# Side-chain recognition between a minibinder and a Butyrivibrio iron chaperone

The target was an iron chaperone from an unclassified Butyrivibrio, or possibly one domain of it.

Target sequence: MLNIERCPRNAYREGKCMTITDFINLQSDPKIKEILNDVYKTIREAIPDAEECISWNMPTFRKGKNIIHFAPAKKHLGIYPGPDAIEAFAGRLTDFNTSKGAIQFPYNKEIPYELIAEIAKWSYEQNAVE

Starting sequence of the minibinder: QLSYLSEELLAIAEYAVDNELDEDDEFFNFTKEEVKIIEKAVKEIEKKGLVKKYSKAYNIMKLILKKLQ

Here is the predicted structure of the unmutated complex.
């Protein structure tokens, strides 16, 4: 049993730290589960030195500080790479809804996993702290 | 010119808006450490005169703090 006091960045469920895999497995919609697993694999591979956690109740990759979050919304996958990444990739995000801190990838369109990987890598290189 | 901590809270605010969450949603059951980060971000936004620029995120953060004391 995990010590709750030793998991400051993970959400707790039934007295233990939740992992990204735990978060994904709690999703009821199998289509959303599959998308989240694919995003997880994509980001994991793009930034192999990043640590995994649940921060702000969202799947998170971090290195000294949080690098990127992802989470399911009702009709889209949300990617939260920080505002500098969104600004840097603006020319490649014209087909998607964006805000200062979020990118929306609708479930009913093809999700550009390679682009997500590039964004994650860029955010890692700009923000990681050893 | 917002610190990394305040940038994290942009992500939270956008998630809350995207999912139409109200202040009572379980999503906002943050740890004590996370609540301290929210408090610092609110102060930074106010100090730097950025409330209008980040009004959506700021308003959500104020609601979270009010609910959680």
């Amino acid at each position: 049993m995990l010590n709750i006091e030793r998991c400051p960045r993970n959400a707790y469920r039934e007295g233990k730290c939740m992992t990204i895999t735990d978060f994904i497995n709690l999703q009821s919609d199998p289509k959303i589960k599959e998308i989240l697993n694919d995003v997880y694999k994509t980001i994991r591979e793009a930034i192999p030195d990043a640590e995994e956690c649940i921060s702000w109740n969202m799947p998170t990759f971090r290195k000294g500080k949080n690098i990127i979050h992802f989470a399911p919304a009702k009709k889209h996958l949300g990617i939260y790479p920080g505002p500098d990444a969104i600004e840097a990739f603006a020319g490649r995000l014209t087909d998607f809804n964006t805000s200062k801190g979020a990118i929306q990838f609708p479930y009913n369109k093809e999700i550009p996993y390679e682009l997500i990987a590039e964004i994650a890598k860029w955010s890692y290189e700009q923000n990681a702290v050893e | 010119q917002l610190s990394y901590l305040s940038e994290e809270l942009l992500a939270i605010a956008e998630y809350a808006v995207d999912n139409e969450l109200d202040e009572d949603d379980e999503f906002f059951n943050f740890t004590k450490e996370e609540v301290k980060i929210i408090e610092k971000a609110v102060k930074e936004i106010e100090k730097k005169g950025l409330v209008k620029k980040y009004s959506k995120a700021y308003n959500i953060m104020k609601l979270i703090l009010k609910k959680l004391q």

Every structure and every shift in binding described here came from computation on predicted interfaces, not from measurement.

## The helices facing target W56 and S99

The first step made the change E34R, and the predicted association was strongly disfavored relative to the baseline, the best design so far and at this point the starting one. In the binder's second helix, E34 had rested against target W56 and hydrogen-bonded to its backbone. The arginine variant could not be placed reliably on the target. A longer side chain of opposite charge may have been hard to accommodate there.

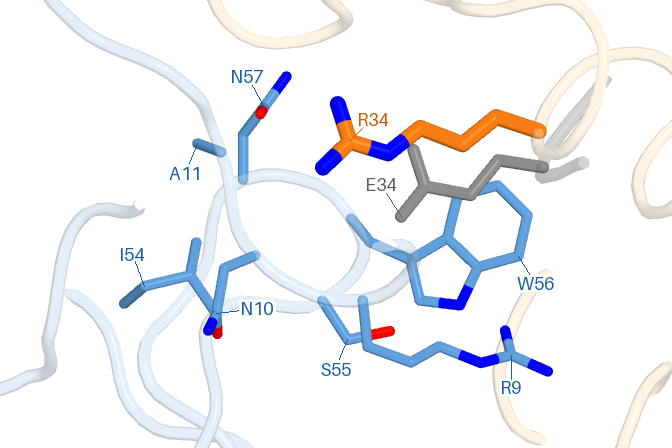
E34R near target S55, W56 and N57, with the variant overlaid on the baseline pose, the old side chain gray, the new one orange and target residues blue. Throughout, dashed lines are the polar contacts of just the one model drawn; the text goes by what most predictions agree on, which may be fewer bonds.

With E14A/E34G/Y54F applied, binding was presumably reduced. In the binder's first helix, E14 had hydrogen-bonded to target S99 and leaned on A102, whereas alanine met G101 instead. Glycine at 34 lost hold of target W56, and loop residue 54 only grazed target K100 in either form. The binder shifted, gaining hydrogen bonds to target N66 and Y80 but losing those to the backbone of P72 and K74. No single change could be blamed.

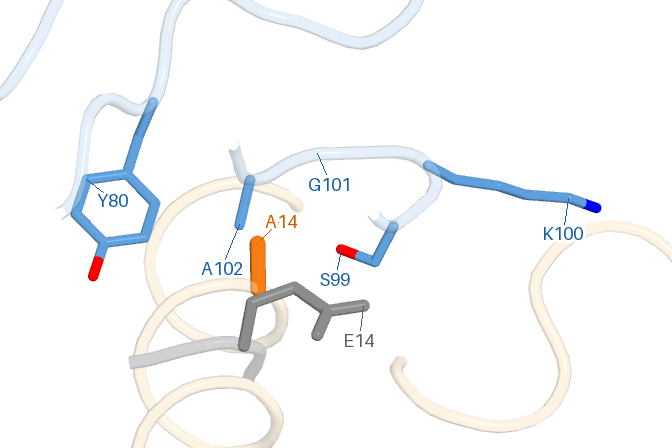
E14A beside target S99, G101 and A102.

In the model, E14T appeared to leave the binder no better or worse at binding. Threonine merely brushed target S99, giving up the glutamate's hydrogen bond and its contact with A102, while binder Y15 traded target M58 for A73. The bond to S99 therefore seemed dispensable. The baseline was kept.

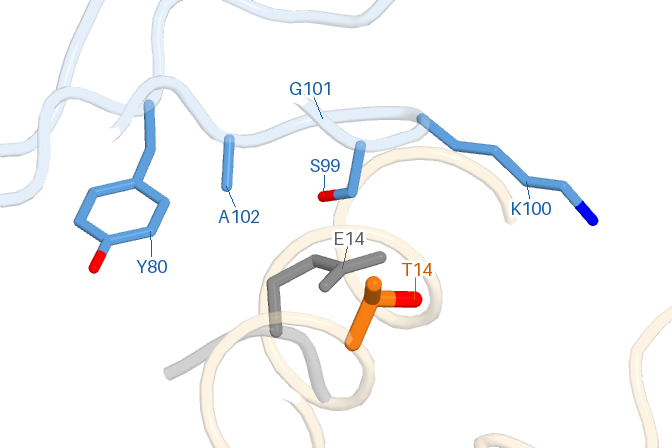
E14T beside target S99 and A102.

The I12Q/D18L/T31Y combination seemed to hurt predicted binding badly, and it yielded no trustworthy arrangement of the complex. Binder I12 had lain against target W56, D18 had hydrogen-bonded to target H76 and Q104, and T31 in the loop had scarcely reached target P8. A polar amide in a hydrophobic contact and a leucine unable to make side-chain hydrogen bonds were both plausible liabilities, but their effects were not separated.

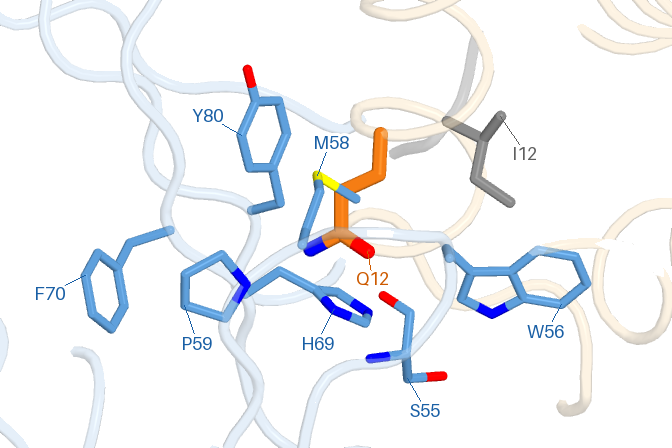
I12Q near target W56, M58 and H69, with the variant overlaid on the baseline pose.

Put simply, E7R/E8K/A11G was predicted to make the binder stick far less tightly. Along its first helix, E7 had touched target P83, E8 had lain against W56 while hydrogen-bonding to N66 and H69, and A11 had skimmed Y80 and G101. Where this variant would sit remained uncertain. Lysine cannot accept hydrogen bonds as a carboxylate does, and glycine tends to loosen helices, so either might have contributed, as might the charge reversal at 7.

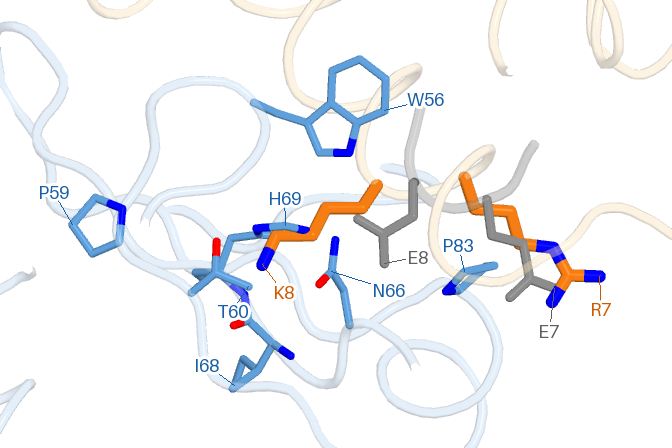
E8K and E7R near target W56, N66, H69 and P83, with the variant overlaid on the baseline pose.

For the binder carrying E26D/E34Q, the computed association was on par with the baseline, which stayed in place. Loop residue 26 brushed target N57 both before and after. Glutamine at 34 still lay against target W56 but lacked the hydrogen bond to its backbone. Together with the arginine and glycine variants, this suggested that a side chain of about glutamate's size mattered more there than the negative charge or the bond.

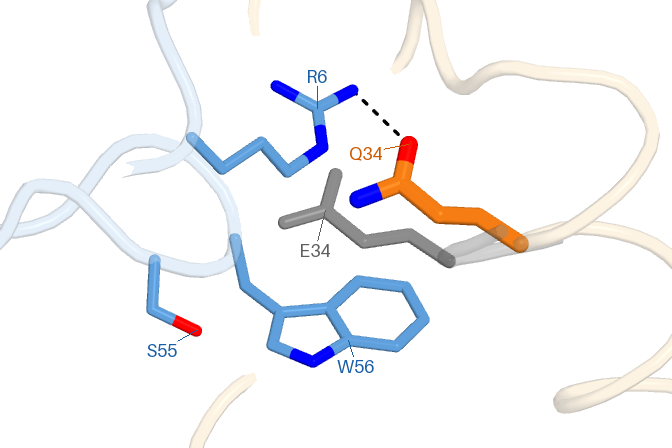
E34Q beside target S55 and W56.

## The first helix near target N66 and H69

With E8N applied, binding was presumably weakened. The shorter asparagine kept a hydrogen bond to target H69 but no longer engaged W56 or N66. The binder moved, and its Y4 let go of target K65 and N66, while its Y15 exchanged target M58 for P72. Glutamate's reach, and perhaps its charge, appeared necessary to bridge this part of the target.

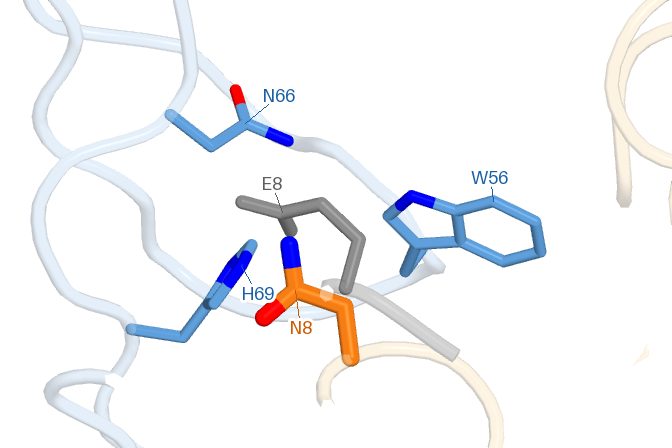
E8N among target W56, N66 and H69.

In the model, L5A appeared to leave the binder better at binding, and it became the new baseline. Neither leucine nor alanine at this first-helix position had a lasting contact with the target, and binder N19 even lost its hydrogen bond to the backbone of target K74. The contacts did not explain the gain. An indirect effect on the helix, which alanine suits well, was one possibility.

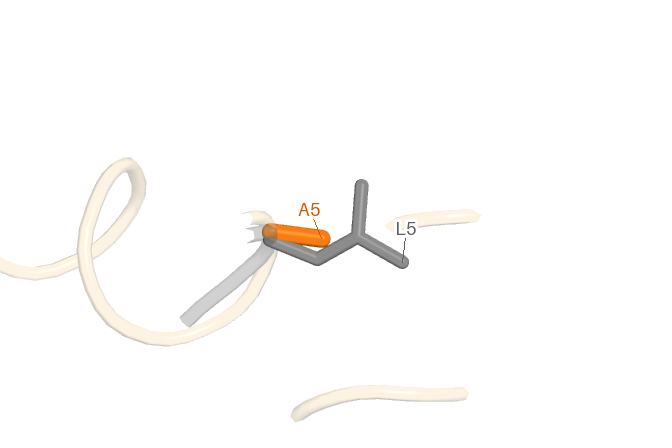
L5A, with no target residue near enough to be drawn.

The I12V change seemed to do nothing to predicted binding, and it was not adopted. Valine lay against target W56 just as isoleucine had. Both are branched and hydrophobic, and the tryptophan contact apparently did not depend on isoleucine's extra carbon.

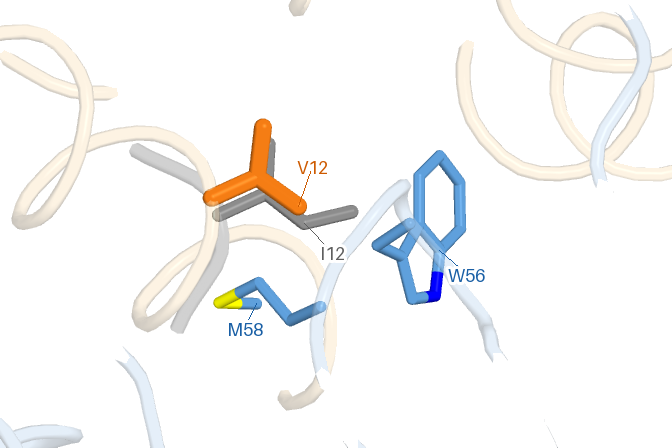
I12V beside target W56 and M58.

Put simply, E8A made the modelled binder stick less tightly. In the baseline, E8 had touched and hydrogen-bonded to target W56, N66 and H69, whereas alanine kept only a nonpolar contact with W56. New contacts from binder L10 to target P83 and from binder E14 to target Y80 and G101 did not compensate. As with asparagine, shortening residue 8 dismantled a polar network that seemed to anchor the helix.

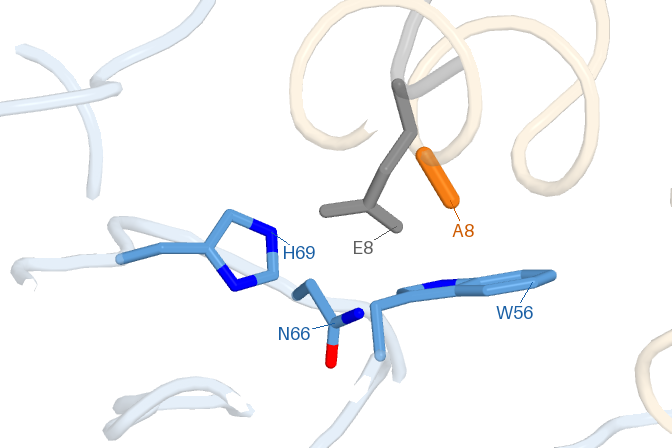
E8A among target W56, N66 and H69.

For the binder carrying A5L/I45M, the predicted association was disfavored relative to the baseline. Neither position 5 nor position 45, in the second helix, engaged the target steadily before or after. The variant actually gained contacts, including a hydrogen bond from the backbone of binder K53 to target K100, so these did not account for the decline. Restoring leucine undid an earlier gain and was the likelier cause, although methionine was not tested alone.

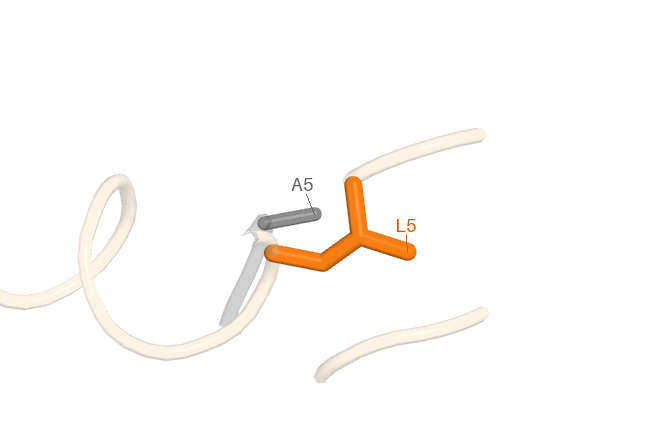
A5L, with no target residue within drawing range.

## The connecting loop and the edges of the site

With N19S/F30L applied, binding was presumably much reduced. Binder N19 had rested on target A73, which serine failed to hold. Leucine at loop position 30 still met target W56, but without phenylalanine's broad aromatic face. Hydrogen bonds from binder E8 to target H69 and from the backbone of binder F27 to target N57 disappeared, although binder E34 gained one to target S55. The smaller side chains may have unsettled the fit, in unknown shares.

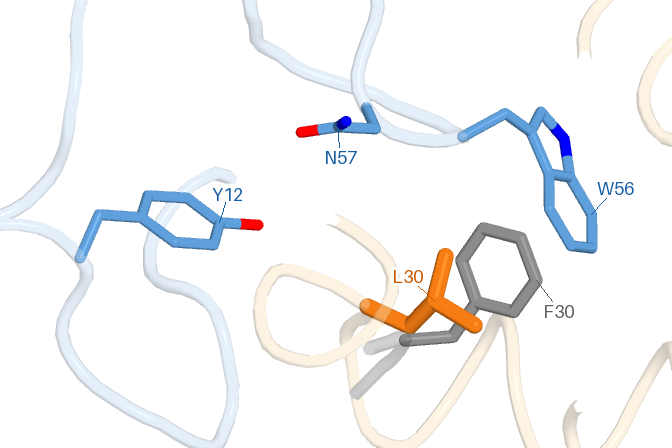
F30L beside target W56 and N57.

In the model, Y4E/E7M/F30M appeared to leave the binder far worse at binding. Binder Y4 had lain against target K65 and N66 and hydrogen-bonded to the N66 backbone. Glutamate kept only K65 of these and formed a salt bridge with target R62. Methionine at 7 removed a negative charge near target D84 but hardly touched P83. Methionine at 30 stayed on target W56, while binder E34 lost its bond to that residue's backbone. Better charge pairing thus did not rescue a variant that had given up the aromatic rings at 4 and 30.

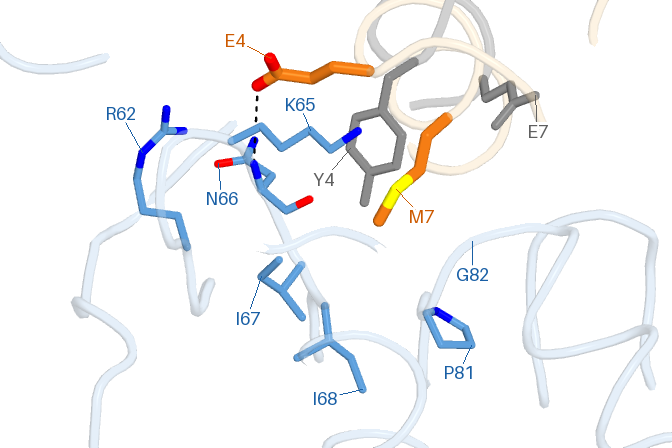
Y4E and E7M near target R62, K65, N66 and G82.

The E26V change seemed to hurt predicted binding severely. Glutamate had only grazed target N57, and valine made no persistent contact. Farther away, binder Y4 lost its packing against target N66, and binder E8 its hydrogen bond to target W56. So faint a local contact hardly explained so large a drop. Since aspartate had been tolerated, valine might have altered the shape of the loop.

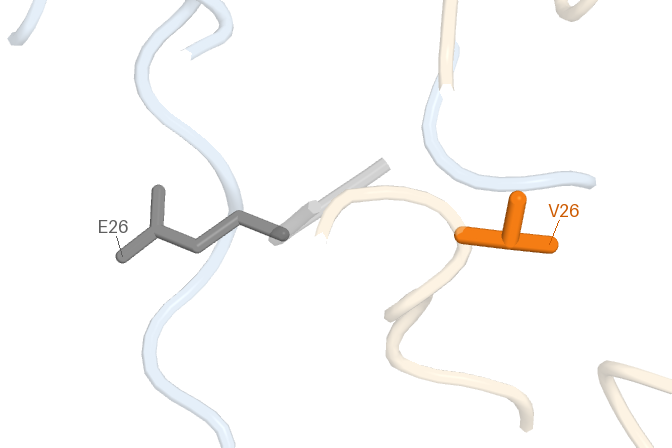
E26V with the earlier binder overlaid on the new pose and no target residue close enough to draw.

## The first helix along target K100 and K65, and the loop beside N57

Put simply, A13S/E14Q was predicted to make the binder stick more tightly, and both changes entered the baseline. Position 13 stayed clear of the target. Glutamine at 14 remained against target S99 and A102 without the hydrogen bond to S99, again suggesting that the bond was optional. Binder E7 gained a salt bridge with target K100, and binder A11 moved from target Y80 to G101. This resettling may have helped, but neither change could be credited alone.

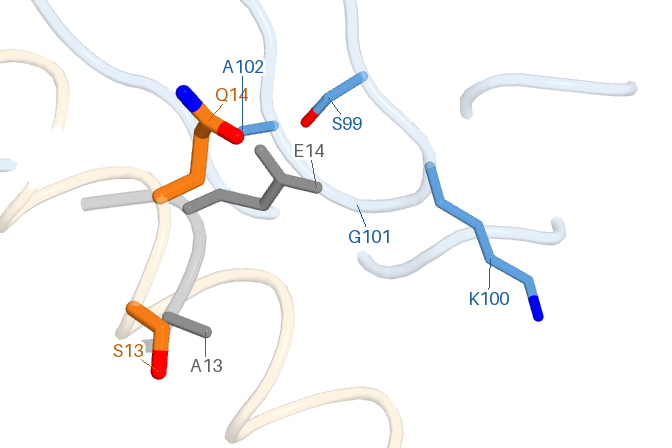
E14Q and A13S near target S99, K100, G101 and A102.

For the binder carrying E7Q/I12V/I45M, the computed association was favored over the baseline, and all three changes were carried forward. Glutamine at 7 stayed on target P83 but gave up the salt bridge with K100, against which binder L10 and Y54 now lay. Valine at 12 kept target W56 while losing M58 and H69, and position 45 remained out of contact. Binder A11 returned to target Y80, and binder Y15 lost its links to target P72 and A73. Removing a negative charge near target D84 might have helped, though the source of the gain was not isolated.

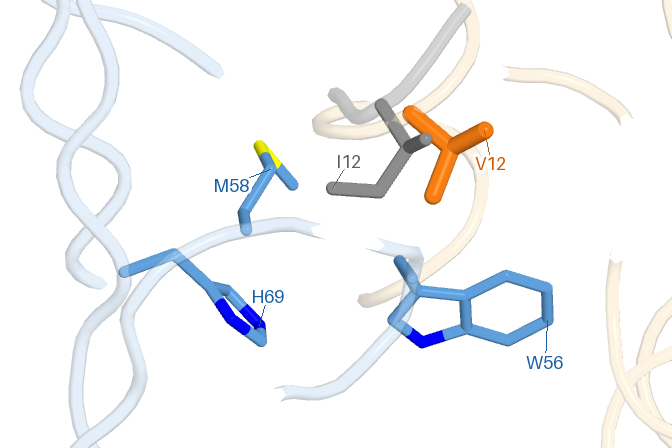
I12V near target W56, M58 and H69.

With Y4F applied, binding was presumably reduced, and the baseline stood. Phenylalanine lay against target K65 and N66 as tyrosine had, but the hydrogen bond to the N66 backbone was gone. Because the two side chains differ only by a hydroxyl, that bond was the likely source of tyrosine's advantage.

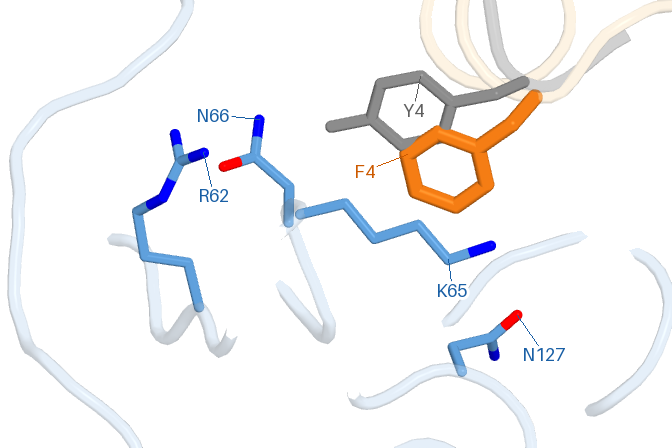
Y4F beside target K65 and N66.

In the model, E26P appeared to leave the binder neither better nor worse at binding, and it was not retained. Proline brushed target N57 just as glutamate had. The loop evidently needed neither a charge nor a polar side chain here, which left the large penalty for valine unexplained by direct contacts.

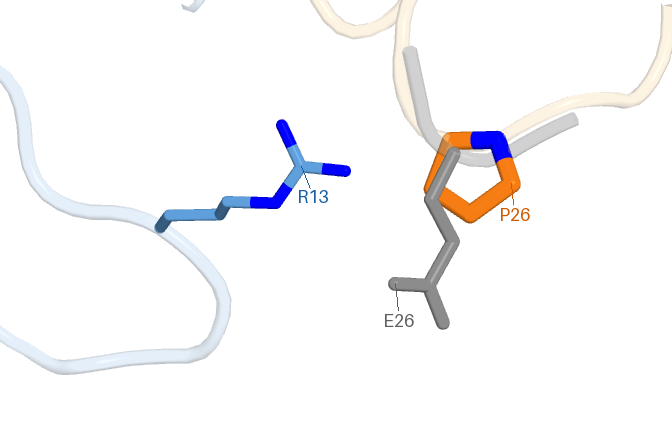
E26P with target R13.

## The assembled interface

The best design overall carried L5A/E7Q/I12V/A13S/E14Q/I45M. It was predicted to bind far better than the starting design, and its interface was modelled with confidence.

Final sequence: QLSYASQELLAVSQYAVDNELDEDDEFFNFTKEEVKIIEKAVKEMEKKGLVKKYSKAYNIMKLILKKLQ

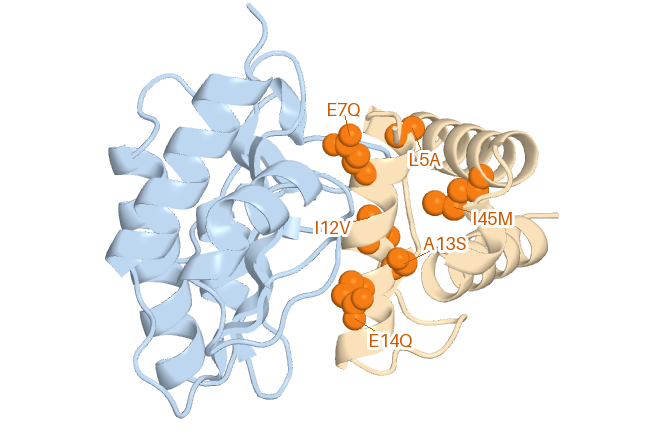
The whole final complex, with the target pale blue, the binder pale orange and side chains that differ from the start shown as orange spheres.

The predictions favored a binder that surrounded target W56 with hydrophobic side chains, here L9, V12, F30, I37 and I38. Isoleucine or valine served at 12, and glutamate or glutamine at neighboring position 34. The clearest polar preferences were glutamate at 8, reaching target W56, N66 and H69, and tyrosine at 4, bonding to the backbone of target N66. Farther along, binder Y15 lay on target M58, A71 and Y80, D18 bonded to target H76 and Q104, and the binder's loop backbone bonded to target N57, although none of these was tested in isolation.

Neutral glutamines suited binder positions 7 and 14, the latter bonding to target S99 in the final model, though both arrived with other changes. Alanine was preferred to leucine at 5 despite making no steady contact. The predictions argued against shortening residue 8, removing the hydroxyl at 4, and placing arginine at 34 or valine at 26. On the less certain evidence of combined changes, they also disfavored replacing F30, making 12 polar while making 18 hydrophobic, and putting positive charges at 7 and 8.